Q: The target is a group-specific protein from the Bacillus cereus group, or one domain of it: MEIEALIVQPKEDVLICNLPCTLEVFEGVLGGNVSLMDLPYGYVLICKENKGKQINKVILKRNIEDTFIVVKKDGETGSVMGVKEEKDLLVDIFSKEHIVEEDFDVLVNVLC

The starting binder is a nanobody: EVQLVESGGGLVQAGGSLRLSCVASGINSNVDFMAWYRQPPGNERDWVATIIGPSIQYADSVKGRFTVSRDNAKNTLYLQMNSLEPEDTATYYCWDFVKDIWGQGTLVTVSS

This is the structural model for those sequences.
């Protein structure tokens, strides 16, 4: 099963990419074990578990280093799922260098 | 269907260089979203590099010695390996992580 996910690389445009929805693929793309960080509105940031080498973004007052993946989590099951029609809004959010909780508020009209 | 074929492996002395190729073929094939992995004899696969569009990330163990490039006209991904060490001995694989397709691998042996 494939999902649409955001791939956010240091100093590069945000990409939307179809990925097989498995831990093995996420670990394979990122080159190691991964950690998850919850984001507003049920989104999840997937990044490499160990501290990175290059600052990428500051998100919710945390330094996020190296490439990370953004997906959505199903509120009922907790399963990872793809981003949907709101993906262009997500690209705009994650194109900023500093992302605060209020930046996600643009999603209210699409998600509700 | 898409196929990946690695080539360019062989026997080389420590300090030497090799260039590996990964040729992608098939309808809608490309080399935009790829990774290089290697599997040393009797060991697990190790991450070498991830290619996401214009951006390339390298494992610490190869940074500065290995360089990824590509020729989109030939649908070919390259791995230039310099200053080779015996620890670089492995079967090298390219991986299209969007299509979840692996090549067959090409063996690199670095002798002392």

Where do they meet?

A: Numbering each chain sequentially, without an antibody scheme, binder Y37, T50, W95 and F97 cover the target's helical V25, G28 and V29. Binder F33 and F97 reach target strand residues C17 and L19, CDR2 meets target Q9 and E12, and binder D60 pairs with target K53. All structures and binding changes here are computed predictions, not laboratory measurements.

Q: The start is our reference until something beats it. In CDR3, F97 rests on target L19 and V29, while D100 grazes P20 and V25. Is F97H/D100I going to bind worse?

A: Yes, far worse by prediction, with no reliable pose. Histidine may be too polar for this patch, though either substitution could be responsible.

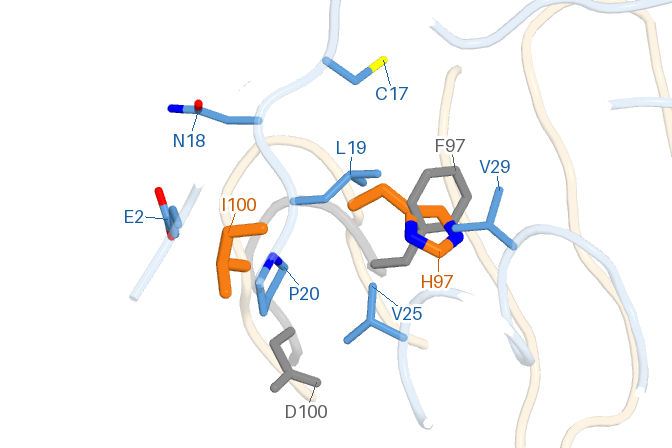
F97H/D100I near target L19, P20, V25 and V29, with old side chains gray, new ones orange and target residues blue. Throughout, dashed lines are the polar contacts of just the one model drawn; the text follows the consensus of the predictions, so the two can differ.

Q: In CDR2, T50 hydrogen-bonds to target V29's backbone, and I52 contacts target I7 and Q9. Would you expect T50E/I52L to help?

A: No, it should greatly hinder engagement. No convincing pose emerges, perhaps because glutamate puts a charge against the nonpolar helix.

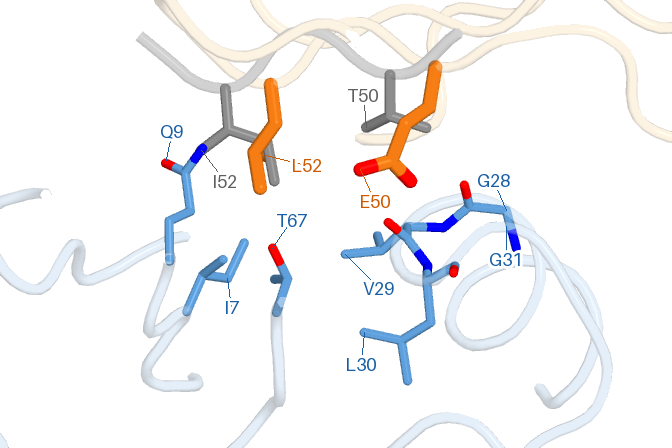
T50E/I52L with target I7, Q9 and V29.

Q: Binder S55 hydrogen-bonds to target Q9 and leans on E12. After I52L/S55D, does binding go down?

A: Yes, predicted binding drops sharply, and the pose is uncertain. Aspartate may repel E12, but I52L, shared with the previous step, is also suspect.

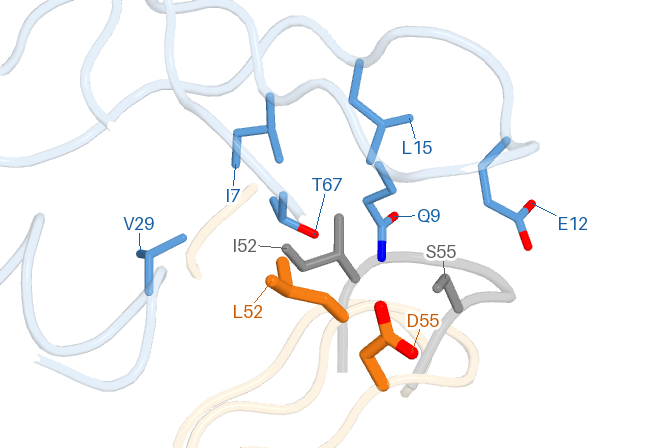
I52L/S55D with target I7, Q9 and E12.

Q: CDR2's Q57 skims target P10, D66 and T67. Does T50I/Q57I make a weaker binder?

A: Yes, it is modelled as weaker, in a different pose: I50 meets target P20 and V25, and I57 covers G28 and V29. Losing threonine's hydrogen bond may allow the shift.

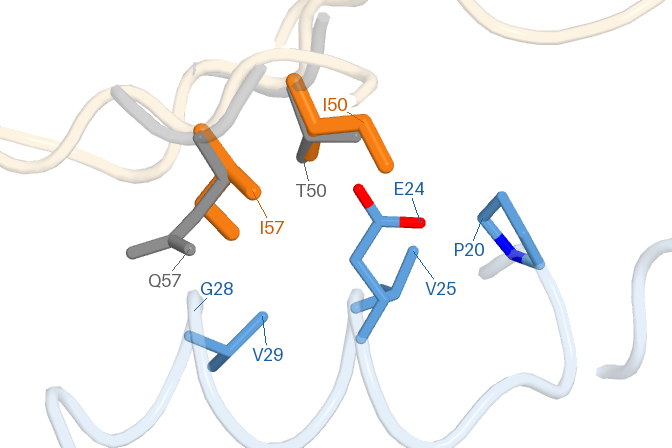
T50I/Q57I with target P20, V25, G28 and V29, the old binder laid onto the new pose.

Q: CDR2's P54 hardly reaches target E12. Is P54R going to bind worse?

A: No, it should bind far better, and it becomes the reference. R54 forms a salt bridge with E12. Binder T50's hydrogen bond moves to target G28's backbone, binder Y37's is lost, and W95 gains target E24. With so much resettling, removing the rigid proline may matter more than adding charge.

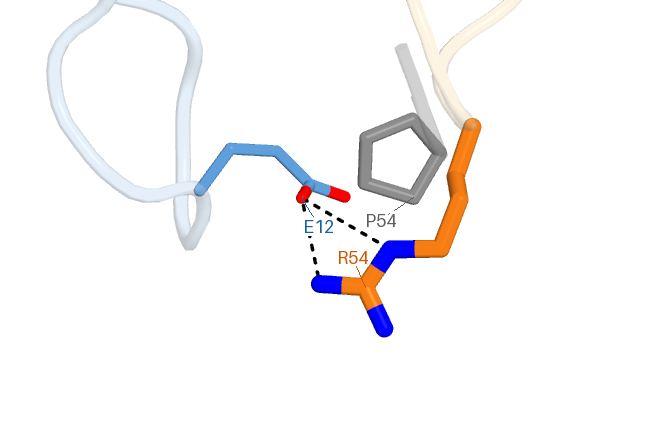
P54R with target E12.

Q: CDR1's F33 now lies against target L15 and C17, and T50 against G28 and V29. Would F33L/T50A help?

A: No, it should hinder engagement severely. Both smaller side chains only brush the target, and new helix contacts from binder W47 and I52 apparently cannot replace the lost packing and hydroxyl.

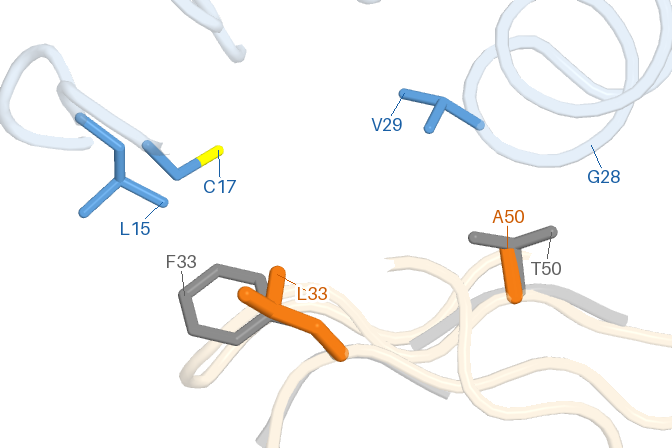
F33L/T50A with target L15, C17, G28 and V29.

Q: After F97N alone, at the contact with target L19 and V29, does binding fall?

A: Yes, steeply in the prediction, leaving no dependable pose. This suggests position 97 needs a hydrophobic side chain.

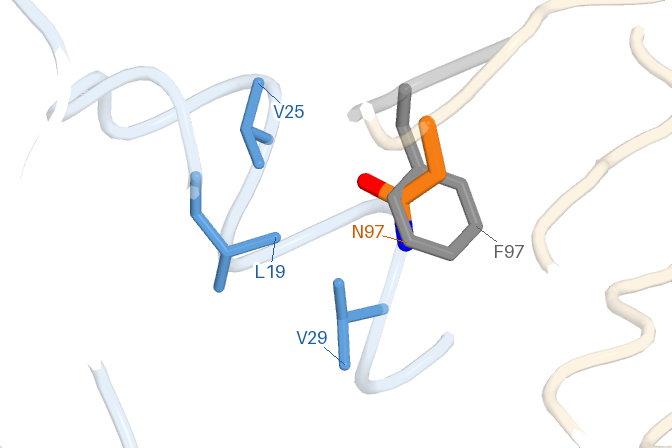
F97N laid onto the earlier pose, with target L19, V25 and V29.

Q: Does F33N/F97Y, replacing both those phenylalanines, weaken the binder?

A: Yes, it is predicted to be far weaker. Y97 keeps target L19 and V29, but N33 scarcely reaches C17, and binder R54 loses its salt bridge. A small polar residue at 33 may suit the strand poorly, though tyrosine could contribute.

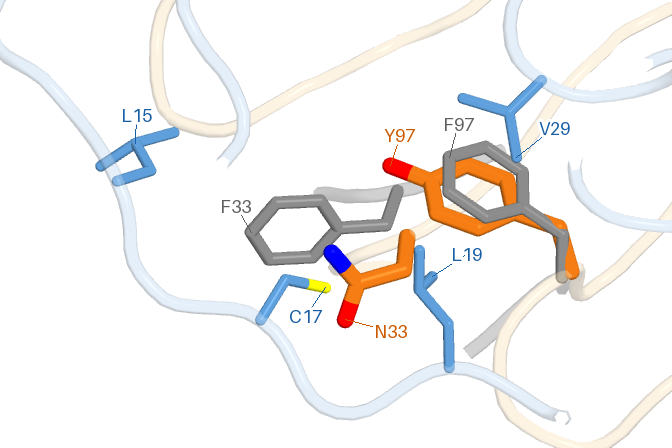
F33N/F97Y with target L15, C17, L19 and V29.

Q: At the same positions, is F33I/F97I going to bind worse?

A: No, better by prediction, and both join the reference. I97 sits against target V25, G28 and V29, while I33 makes only glancing contacts. A branched hydrophobe may fit the helix well, but neither substitution is tested alone.

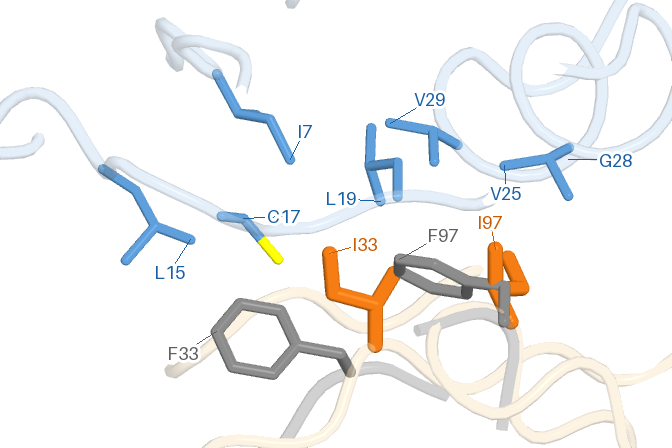
F33I/F97I with target C17, L19, V25, G28 and V29.

Q: R54 pairs with target E12. Would you expect R54K to help?

A: No, predicted engagement seems unaffected, so R54 stays. K54 finds no stable contact, suggesting the salt bridge is dispensable.

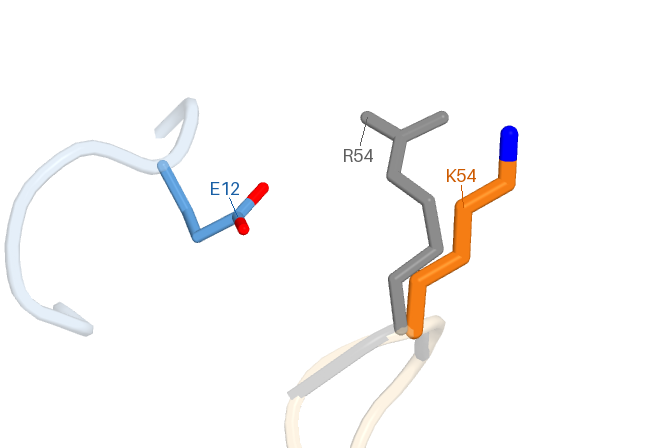
R54K with target E12.

Q: In CDR3, W95 covers target E24 and V25, while V98 skims E2 and C17 through P20. After W95Y/V98F, does binding go down?

A: Yes, modelled binding falls a long way. F98 contacts target I7, C17 and L19, but Y95 nearly leaves the helix. Lost tryptophan packing or added bulk at 98 could be the cause.

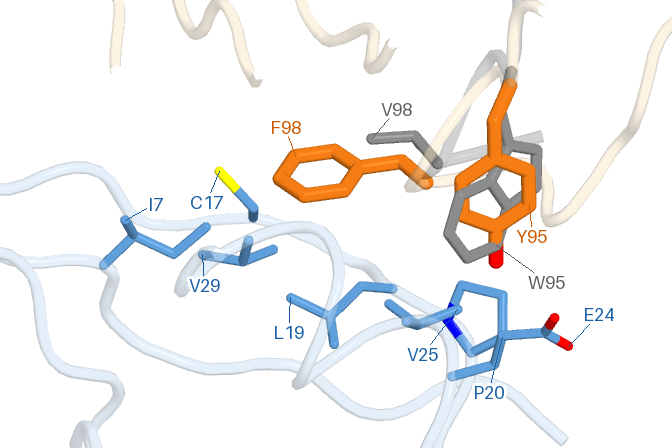
W95Y/V98F with target I7, C17, L19, E24 and V25.

Q: I33 lightly touches target I7, C17, L19 and V29, and T50 bonds to G28. Does I33S/T50D make a weaker binder?

A: Yes, it should be much weaker, with no trustworthy pose. Polarity and charge probably suit this nonpolar surface badly.

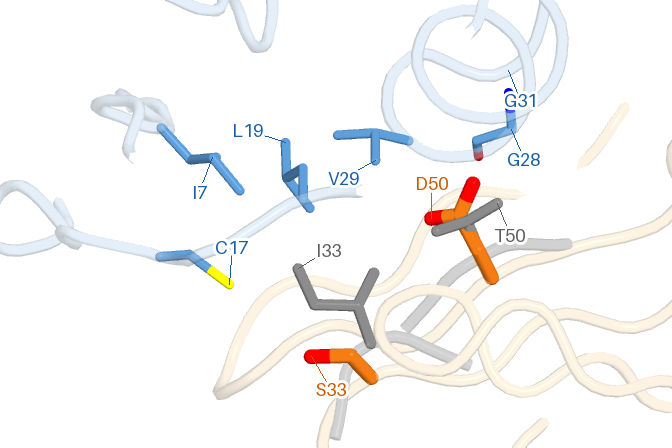
I33S/T50D laid onto the earlier pose, with target C17, L19, G28 and V29.

Q: Is V98W alone, at that light strand contact, going to bind worse?

A: Yes, far worse in the prediction, although W98 rests on target N18 and L19. The contacts don't explain this; perhaps a large ring strains the loop.

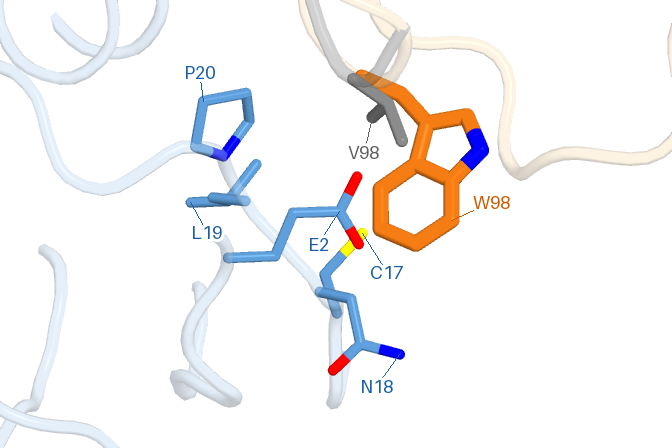
V98W with target E2 and C17 through P20.

Q: CDR2's G53 has no lasting target contact, and V98 still just skims the strand. Would G53L/V98P help?

A: Yes, it should help, and this becomes the reference. L53 reaches target L15, and P98 nestles against C17 and L19. Either could add useful hydrophobic contact, and proline may steady CDR3.

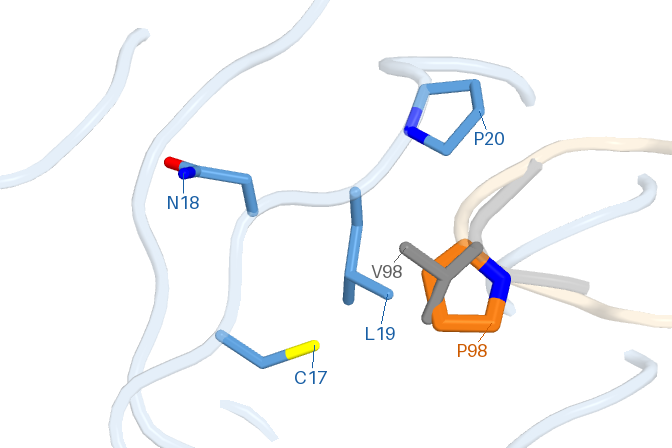
V98P with target C17, N18, L19 and P20.

Q: R54 still pairs with target E12. After R54S, does binding drop?

A: No, predicted binding stays about level, and the reference is kept. S54 hydrogen-bonds to E12, suggesting positive charge is optional.

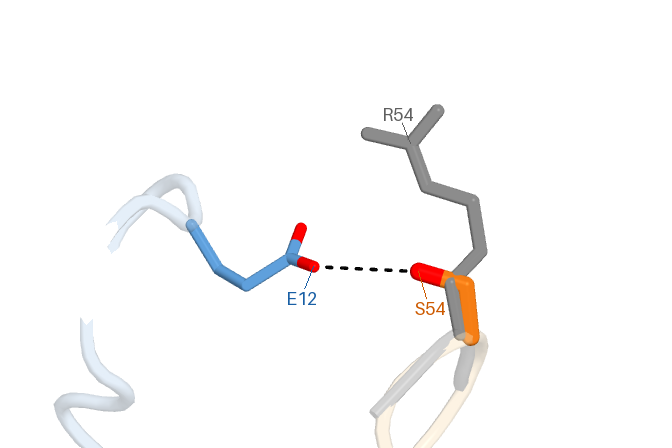
R54S with target E12.

Q: S55 now hydrogen-bonds to target E12, and I97 covers the helix. Does S55V/I97T weaken the binder?

A: Yes, greatly by prediction, with no settled pose. Valine's side chain cannot make that bond, and threonine brings polarity to a hydrophobic contact; either may hurt.

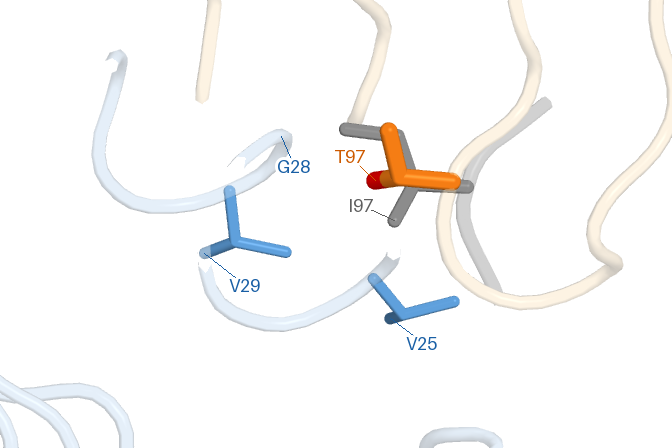
I97T with target V25, G28 and V29.

Q: Which design is best overall?

A: F33I/G53L/P54R/F97I/V98P, predicted to bind far better than the start, with a confidently modelled interface: EVQLVESGGGLVQAGGSLRLSCVASGINSNVDIMAWYRQPPGNERDWVATIILRSIQYADSVKGRFTVSRDNAKNTLYLQMNSLEPEDTATYYCWDIPKDIWGQGTLVTVSS

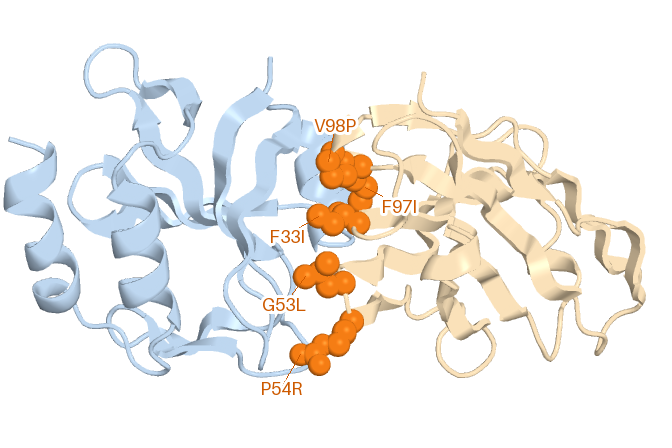
The final complex, target pale blue and binder pale orange, with changed side chains as orange spheres.

Q: What does this target want from a binder?

A: The predictions favor hydrophobic cover for its helix, from binder W95 and I97, with T50 bonding to the backbone. Along the target's strands, they favor nonpolar binder residues: I33, L53 and P98. Around that core, the binder's I52 backbone bonds to target Q9, S55 to target E12, and D60 pairs with target K53, while W47 rests on target G31. At binder position 54, arginine, lysine or serine serves, and proline is disfavored.

They also disfavor asparagine at 97 and tryptophan at 98. Less certainly, because the substitutions come in pairs, they argue against other polar residues at 97, small polar ones at 33, and replacing T50, I52, S55 or W95.